The starting design is a 123-residue nanobody that sits with all three of its CDR loops against Immunity protein 22 from Bacillales, covering parts of the target's strands, a helix and nearby loops.

Target sequence: MLVEENNMVSIWIGRAEDKEKIDSLMEYAYDEDGDATPPKFVQASEIDDIYIDEDFVEVSFQESTDSLTSLLEGHSYSHYFLPELFKHFDDQLEENFNVTLLIYHFEFNGAVSEVAFDGVQMFYVGALPFEKI

Starting nanobody: QVQLVESGGGLAKPGGSLRLSCVATGTLYNINTMGWYRQAPGKDRELVAEIKRFAKAKYADSVKGRFTISRDDAKNAVYLQMSDLKSEDTAVYYCNIRPLRPTSYDVEVDDYWGQGTRVTVSS

The predicted pose of the binder on its target:
Amino acid sequence: MLVEENNMVSIWIGRAEDKEKIDSLMEYAYDEDGDATPPKFVQASEIDDIYIDEDFVEVSFQESTDSLTSLLEGHSYSHYFLPELFKHFDDQLEENFNVTLLIYHFEFNGAVSEVAFDGVQMFYVGALPFEKI
Amino acid sequence: QVQLVESGGGLAKPGGSLRLSCVATGTLYNINTMGWYRQAPGKDRELVAEIKRFAKAKYADSVKGRFTISRDDAKNAVYLQMSDLKSEDTAVYYCNIRPLRPTSYDVEVDDYWGQGTRVTVSS
Repeated sequence: MLVEENNMVSIWIGRAEDKEKIDSLMEYAYDEDGDATPPKFVQASEIDDIYIDEDFVEVSFQESTDSLTSLLEGHSYSHYFLPELFKHFDDQLEENFNVTLLIYHFEFNGAVSEVAFDGVQMFYVGALPFEKI
Repeated sequence: QVQLVESGGGLAKPGGSLRLSCVATGTLYNINTMGWYRQAPGKDRELVAEIKRFAKAKYADSVKGRFTISRDDAKNAVYLQMSDLKSEDTAVYYCNIRPLRPTSYDVEVDDYWGQGTRVTVSS
């Protein structure tokens, strides 16, 4: 397990036309020499994937909604991180979204807050503490 | 180092228009909230307008329908279009930017403030 001493969840929301667009969001690819290429999302967001534990990634594709609660309440620890999130964001969004990506035990601090590729668009929301065990 | 550069203030007549601009210099990413505050002589600083990511802009009641805030995230810029200006709009206007950063439990991040640009509305 590559989990760091980090009690943060990093959250993205986004849009895709269908579920197949997000199936490869966090998928590694391999070249003809067998060397791994990081997932497209990881490359686009300029994340060093050594800090990501794949067991602590949650992705959802759901009905389009303009509510942060509806987008995120089904995710692990949402009852802990949603109250903190709402100190910074309104529940009612101006646009609709249907994709979420959460990376636990990872604190994103990069400059790239919006990425688009292969018909997927993802927006960084923030990093928030969740309850320690 | 981040610095906010404000422009667009000046003298206007009642009913006139001005457009305030604020551009952040330096490296500043993950900006959640941008806004404009104002302070008239002898009064407390008050919120004029703010715009958060993913949300509609919010306005002070005194400026609704007359002022419009907008943001350009590619330039880290925020604008205030002021129309139908009134003498009570006379104040120093301050740009405010609040980054949303990944943070541990106890780290505070200060807001960024401009130095202010004066708007004077008089006949």

Every structure and every change in binding described here comes from computation, not measurement. Residues are numbered sequentially along each chain, with no antibody numbering scheme.

In CDR2, the binder's Phe54 nestles among the target's Ile13, Phe89, Phe97, Phe123 and Val125, while binder Lys52 and Lys58 form salt bridges with target Asp90. CDR1 meets the target's Ala111, Tyr124, His88 and Phe89. CDR3 lies along target His88, Phe89 and the stretch from Val125 to Pro129. Each new design is made from, and compared with, the best so far, called the reference.

Problem. Is predicted binding preserved in the design with p.Asn32Met, p.Arg53Tyr and p.Leu100Ser?

Solution. No, it is greatly reduced. In the reference, binder Asn32 and Arg53 hydrogen-bond to the target backbone at His88 and Tyr124 respectively, and binder Leu100 rests on target His88, Phe89, Val125 and Gly126. The new design cannot be placed reliably. Lost hydrogen bonds or lost hydrophobic cover could be responsible, but no replacement can be singled out.

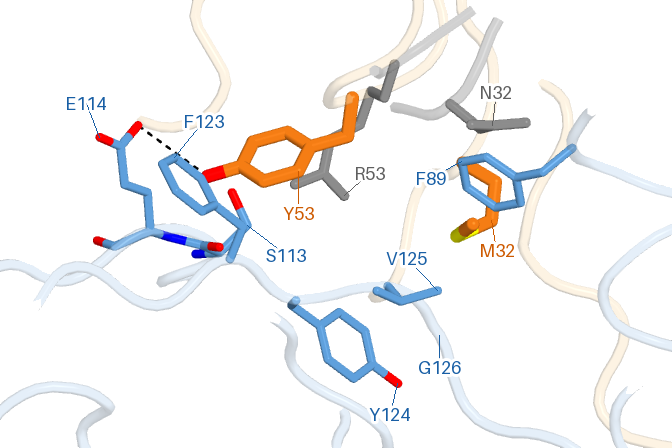
Binder p.Arg53Tyr and p.Asn32Met, with old side chains in gray, new ones in orange, and target residues including Phe89, Tyr124 and Val125 in blue. These views use one predicted model apiece and draw its polar contacts as dashes; only those that persist from model to model count as bonds in the text.

Problem. Where is the p.Lys56Gly design predicted to land relative to the reference?

Solution. Far below it. The binder's Lys56, in CDR2, lies against target Glu94, and with glycine no dependable binding arrangement emerges. Glycine removes that side chain and frees the backbone, which may unsettle the loop carrying Phe54.

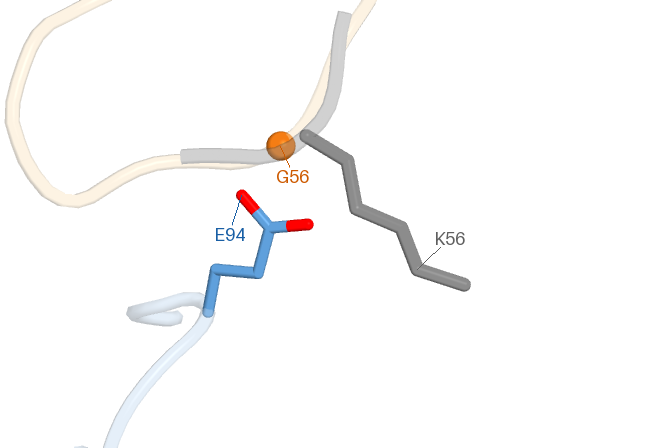
Binder p.Lys56Gly beside target Glu94.

Problem. Would p.Phe54Arg be expected to mature affinity?

Solution. No, predicted affinity erodes severely. Binder Phe54 occupies the target's hydrophobic patch and shares a backbone hydrogen bond with target Glu94. The arginine design has no trustworthy placement, plausibly because a charged group is costly to bury among nonpolar side chains.

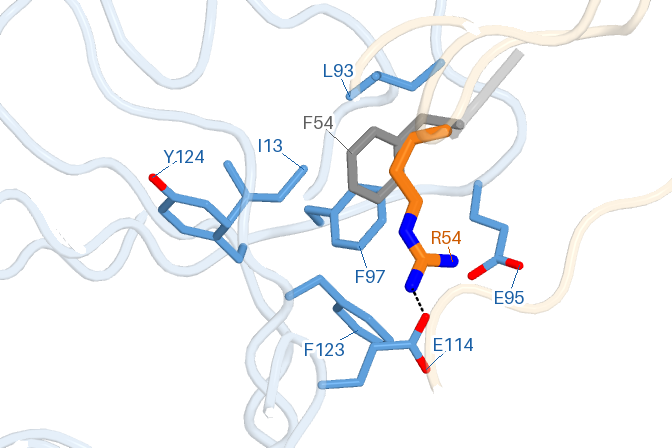
Binder p.Phe54Arg with target Ile13, Phe97 and Phe123.

Problem. Could p.Ser104Asn cost the binder some of its modelled grip?

Solution. No, the predicted grip stays about as before. Binder Ser104, in CDR3, has no consistent partner, whereas asparagine reaches target Pro129. That added touch appears to be worth little, and the replacement is not kept.

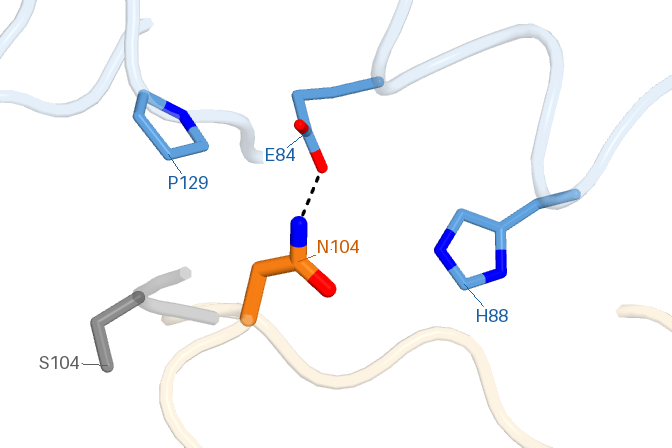
Binder p.Ser104Asn near target Glu84, His88 and Pro129, with the old binder overlaid on the new pose.

Problem. Does a design with p.Arg53Pro and p.Thr103Ser preserve predicted binding?

Solution. Yes, essentially. Binder position 53 trades its hydrogen bond to the backbone of target Tyr124 for contact with target Phe89, and binder Ser103 just grazes target Met8. The binder's Asn30 and Asn32 also lose their contacts, so those may be dispensable, or the proline's packing may compensate. The starting design remains the reference.

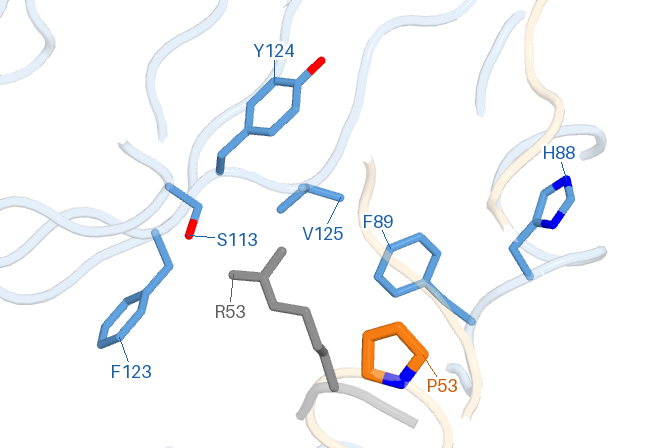
Binder p.Arg53Pro with target His88, Phe89 and Tyr124.

Problem. Where do the predictions put a design with p.Asn30Arg and p.Thr103Trp?

Solution. Above the reference. In CDR1, Arg30 keeps the asparagine's contact with target Tyr124 and adds a hydrogen bond to the backbone of target Gly110. In CDR3, where Thr103 has no steady partner, tryptophan spreads over target Met8, Glu84 and Pro129. Binder Ala55 also settles against target Asp90. Arginine's reach and tryptophan's broad face could each help, and both are carried into the new reference.

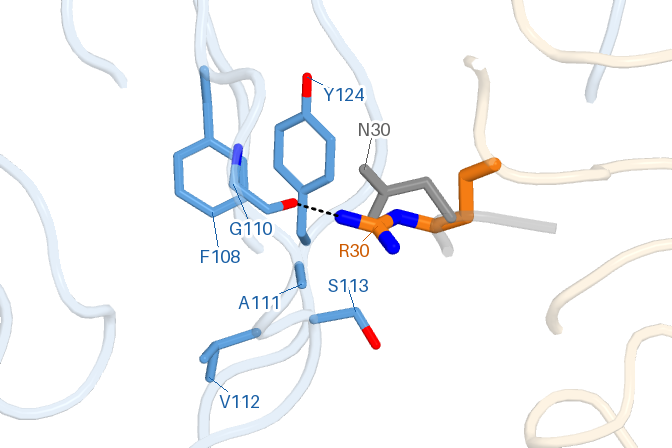
Binder p.Asn30Arg with target Gly110, Ser113 and Tyr124.

Problem. Would p.Lys56Pro, p.Pro99Ser and p.Trp103Thr together count as affinity-maturing in the model?

Solution. Yes, predicted affinity improves greatly. Binder Pro56 lies against target Gln92 as well as Glu94, and its ring may stiffen CDR2, which would fit the poor result with glycine. Binder position 99 has no regular contact before or after. The restored Thr103 only brushes target Met8 and Glu107, so the tryptophan's packing is not needed here.

Elsewhere, binder Arg30 gains a hydrogen bond to target Ser113, binder Ser104 pairs backbones with target Asn7, and binder Asp106 comes near the like-charged target Glu84. The credit cannot be divided among the three replacements, and all pass into the reference.

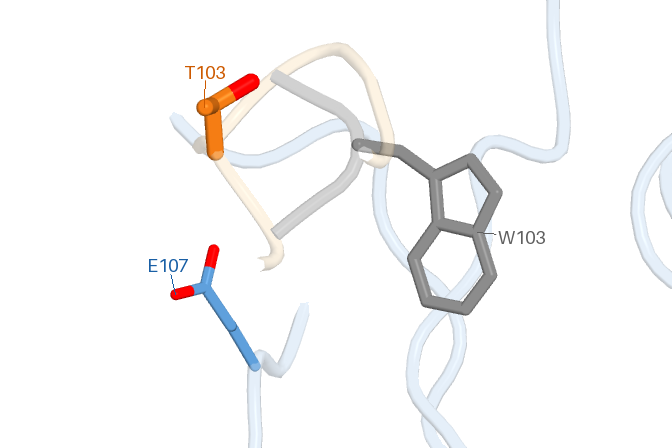
Binder p.Trp103Thr near target Glu107, with the old binder overlaid on the new pose.

Problem. Could p.Asn32Thr, p.Leu100Pro and p.Ser104Gly loosen the binder's predicted hold?

Solution. Yes, the modelled hold loosens sharply. In the reference, binder Asn32 and Leu100 both engage target His88 and Phe89, and binder Ser104 bonds to target Asn7 through its backbone. The new design finds no convincing fit. Proline and glycine may reshape CDR3, and threonine may not reach as asparagine does, but these effects are not separated.

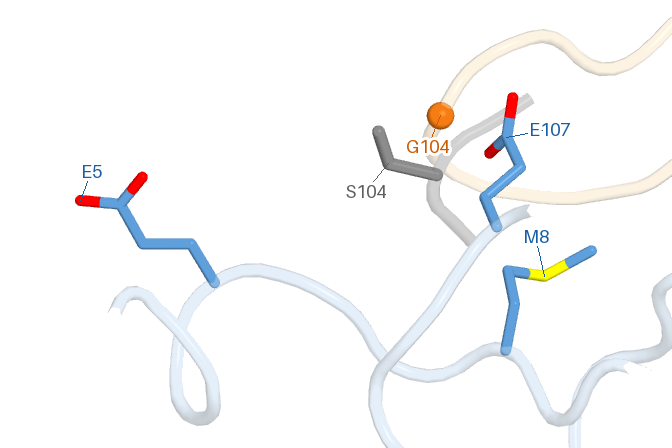
Binder p.Ser104Gly near target Glu5, Met8 and Glu107, with the variant overlaid on the earlier pose.

Problem. Is computed binding preserved with p.Ala55Gly and p.Pro56Lys?

Solution. No, it falls steeply. Binder Ala55 touches target Asp90, and binder Pro56 touches target Gln92 and Glu94; once they are replaced, the complex is too uncertain to read. Lysine is workable in the starting design, so the trouble may lie in removing a rigid proline while adding a flexible glycine next door.

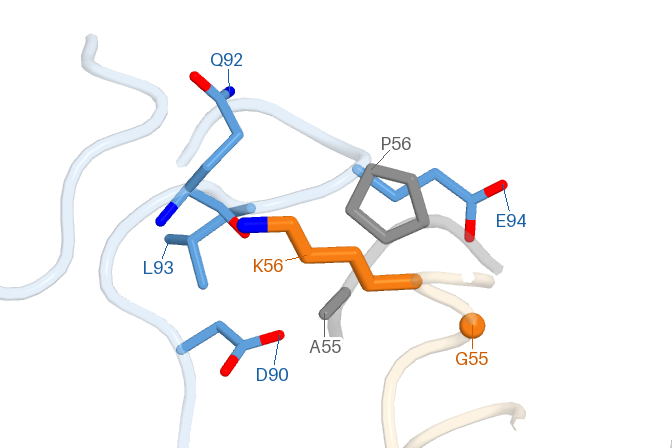
Binder p.Pro56Lys and p.Ala55Gly near target Asp90, Gln92 and Glu94, with the variant overlaid on the earlier pose.

Problem. Where is a design with p.Arg30Lys, p.Asn32Met and p.Pro102Val expected to land?

Solution. Far below the reference. There, binder Arg30 hydrogen-bonds to target Gly110 and Ser113, binder Asn32 bonds to the backbone of target His88, and binder Pro102 meets target Glu107. No reliable structure shows what the new side chains do. Lysine keeps the charge but lacks arginine's spread of hydrogen-bond donors, and methionine's side chain has none, so weakened CDR1 bonding is one possible cause.

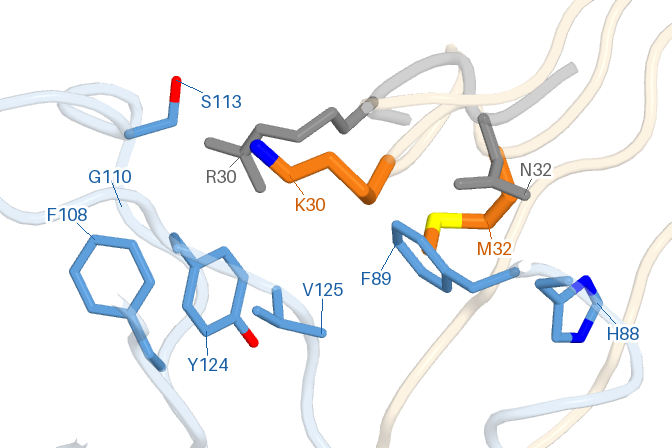
Binder p.Arg30Lys and p.Asn32Met with target His88, Phe89, Gly110 and Ser113.

Problem. Would p.Phe54Asn be predicted to mature affinity?

Solution. No, computed affinity drops heavily. The binder's phenyl ring sits among target Ile13, Phe89, Phe123 and Val125, and the asparagine design takes up no well-defined position. A small polar amide is probably a poor match for this oily patch.

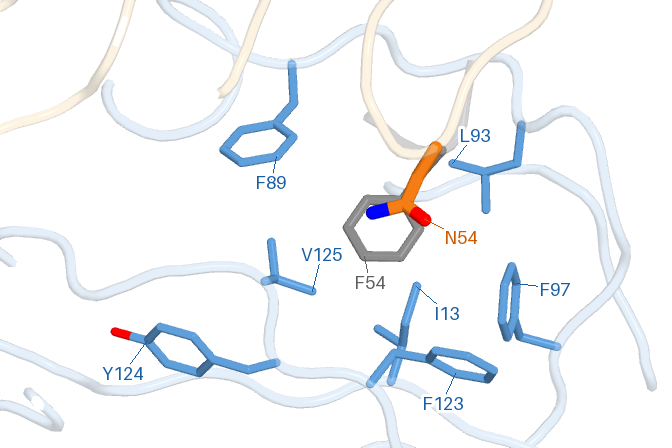
Binder p.Phe54Asn with target Ile13, Phe89, Phe123 and Val125, the variant overlaid on the earlier pose.

Problem. Could p.Tyr105His and p.Asp106Tyr cost the binder some predicted grip?

Solution. Yes, the modelled grip becomes much weaker. Binder Tyr105 leans on target Ile133, whereas histidine only skims target Pro129. Binder Tyr106 removes the negative charge near target Glu84 but finds no lasting partner. Binder Val107 gains contact with target His88, while binder Lys52 loses its packing against target Asp90. The disturbance thus seems to extend beyond CDR3, though either replacement could cause it.

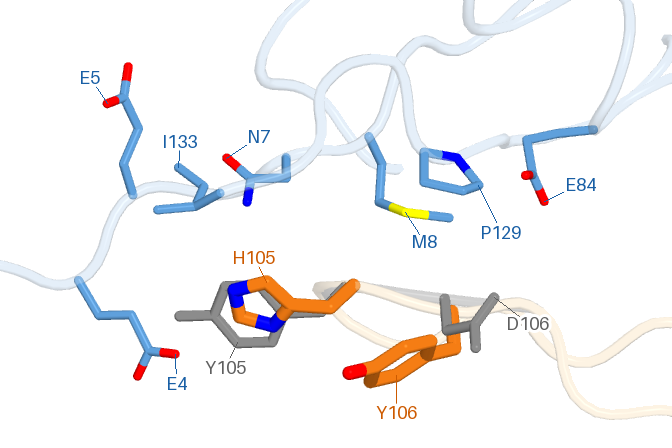
Binder p.Tyr105His and p.Asp106Tyr with target Glu84, Pro129 and Ile133.

Problem. Is modelled binding preserved in the p.Phe54Trp design?

Solution. No, it is reduced. Tryptophan keeps the phenylalanine's partners and also reaches target Phe97. Binder Asn32 gains packing against target His88, but binder Lys52 loses its packing against target Asp90. The larger ring may fit only by shifting its neighbours, so touching more residues need not help.

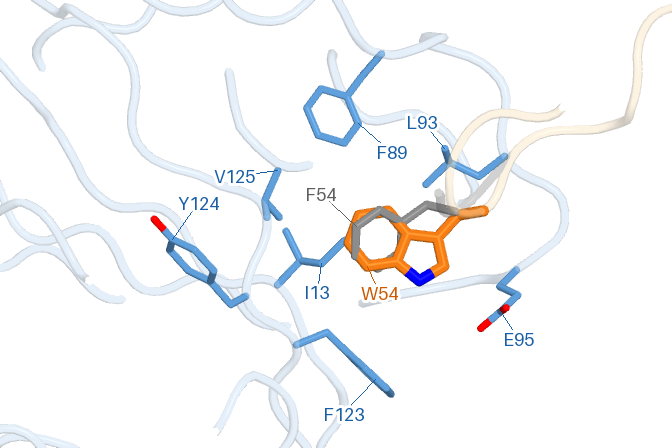
Binder p.Phe54Trp with target Ile13, Phe89, Phe123 and Val125.

Problem. Where does p.Tyr105Thr land in the predictions?

Solution. On par with the reference, which stays unchanged. Threonine rests on target Ile133 just as tyrosine does, suggesting that this contact does not require an aromatic ring.

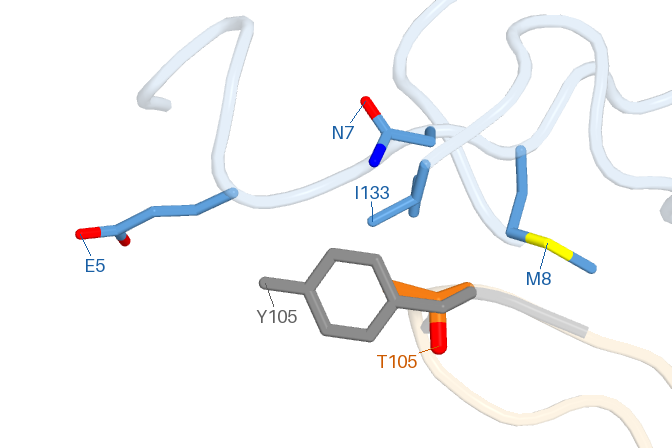
Binder p.Tyr105Thr with target Asn7, Met8 and Ile133.

Problem. Would p.Arg53Trp, p.Phe54Leu and p.Asp106Asn be expected to mature affinity?

Solution. No, predicted affinity stays about flat. Binder Trp53 retains the hydrogen bond to the backbone of target Tyr124, loses the one to Val125 and lies against Ser113. Binder Leu54 keeps target Ile13, Phe123 and the Glu94 backbone bond, but gives up Phe89 and Val125. Binder Asn106 removes the like-charge pairing with target Glu84 and hardly reaches Met8.

Meanwhile, binder Arg30 moves its hydrogen bonds from target Gly110 and Ser113 to the Tyr124 and Val125 backbone, and binder Ala55 leaves target Asp90. Gains and losses may cancel, so leucine is shown to be tolerable only in this company. None of the three is kept.

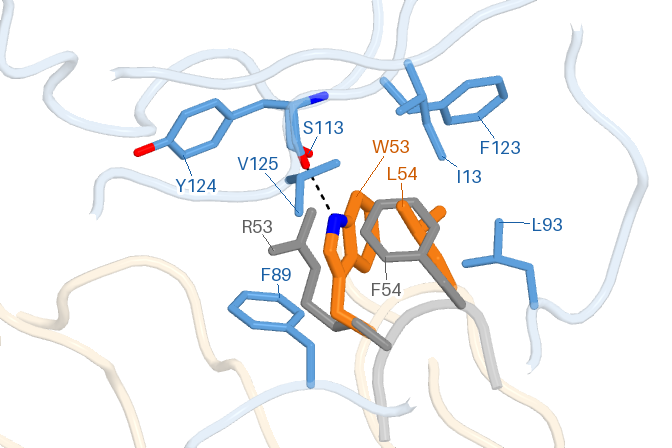
Binder p.Phe54Leu and p.Arg53Trp with target Ile13, Ser113, Phe123 and Tyr124.

Problem. Could p.Arg98Lys weaken the binder's computed grip?

Solution. No, the predicted grip tightens, and this design becomes the reference. Neither residue at this CDR3 position touches the target consistently, so direct contacts do not explain the gain. Further along the loop, binder Val107 now lies against target Glu84 and makes a backbone hydrogen bond to it. Binder Ser104 alters its bond to target Asn7, and binder Pro102 leaves target Glu107. Lysine may act indirectly by letting CDR3 settle differently.

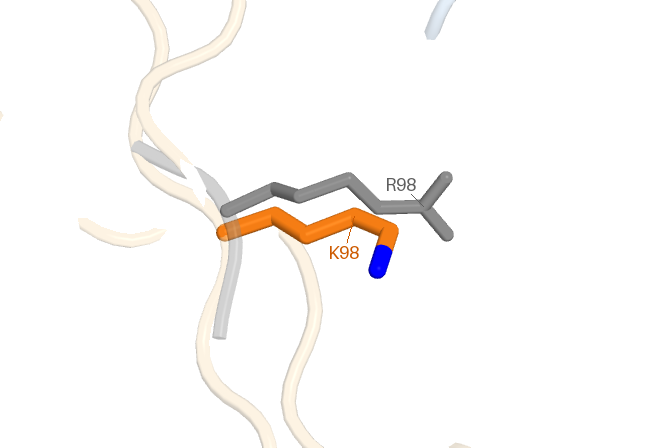
Binder p.Arg98Lys, with no target residue near enough to draw.

Problem. Is predicted binding preserved with p.Phe54Ile?

Solution. No, it is greatly reduced. Phenylalanine covers target Ile13, Phe89, Phe123 and Val125, while the isoleucine design cannot be positioned with confidence. Hydrophobicity alone seems insufficient: isoleucine branches next to the backbone and may fit less well than phenylalanine, tryptophan or leucine, which all branch further out.

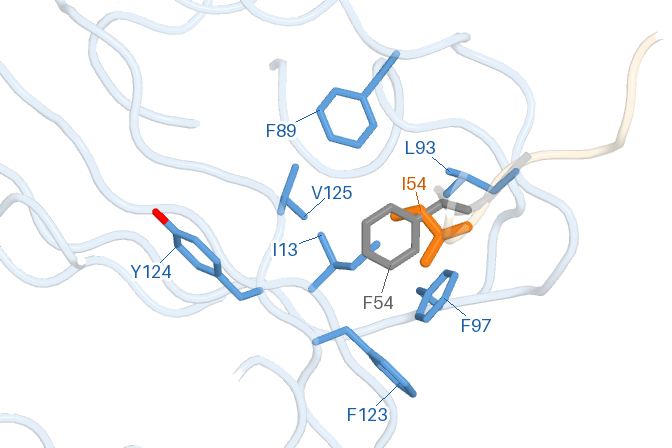
Binder p.Phe54Ile with target Ile13, Phe89, Phe123 and Val125.

The best design overall is the reference established by p.Arg98Lys. It differs from the start by p.Asn30Arg, p.Lys56Pro, p.Arg98Lys and p.Pro99Ser, with position 103 back at threonine. It is predicted to bind far better than the starting design, and its interface is modelled with confidence.

Final nanobody: QVQLVESGGGLAKPGGSLRLSCVATGTLYRINTMGWYRQAPGKDRELVAEIKRFAPAKYADSVKGRFTISRDDAKNAVYLQMSDLKSEDTAVYYCNIKSLRPTSYDVEVDDYWGQGTRVTVSS

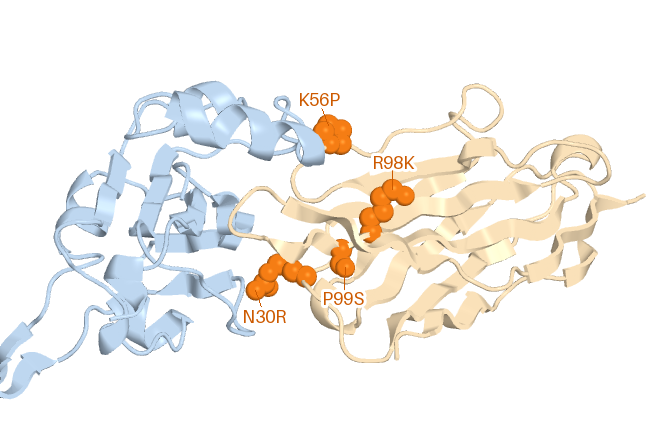
The whole final complex, with the target pale blue, the binder pale orange and side chains that differ from the start as orange spheres.

Against this target, the predictions favor a CDR2 built around phenylalanine at binder position 54, filling the patch of target Ile13, Phe89, Phe123 and Val125. Next to it they favor Ala55 and Pro56, probably for a firm loop, with Lys52 and Lys58 facing target Asp90, although those lysines are never varied. Binder position 53 is more forgiving.

In CDR1, the favored design uses the long hydrogen-bond donor Arg30 near target Gly110 and Tyr124. Around target His88 and Phe89, it keeps the binder's polar Asn32 and hydrophobic Leu100. Evidence for all three comes only from combined replacements. In CDR3, the predictions favor lysine at 98, apparently as indirect support, and accept tyrosine or threonine at 105 against target Ile133.

They disfavor arginine, asparagine and isoleucine at binder position 54, and tryptophan less strongly. They also weigh against glycine in the 55–56 stretch, histidine at 105 paired with tyrosine at 106, and every tested combination that replaces the binder's Asn32 or Leu100.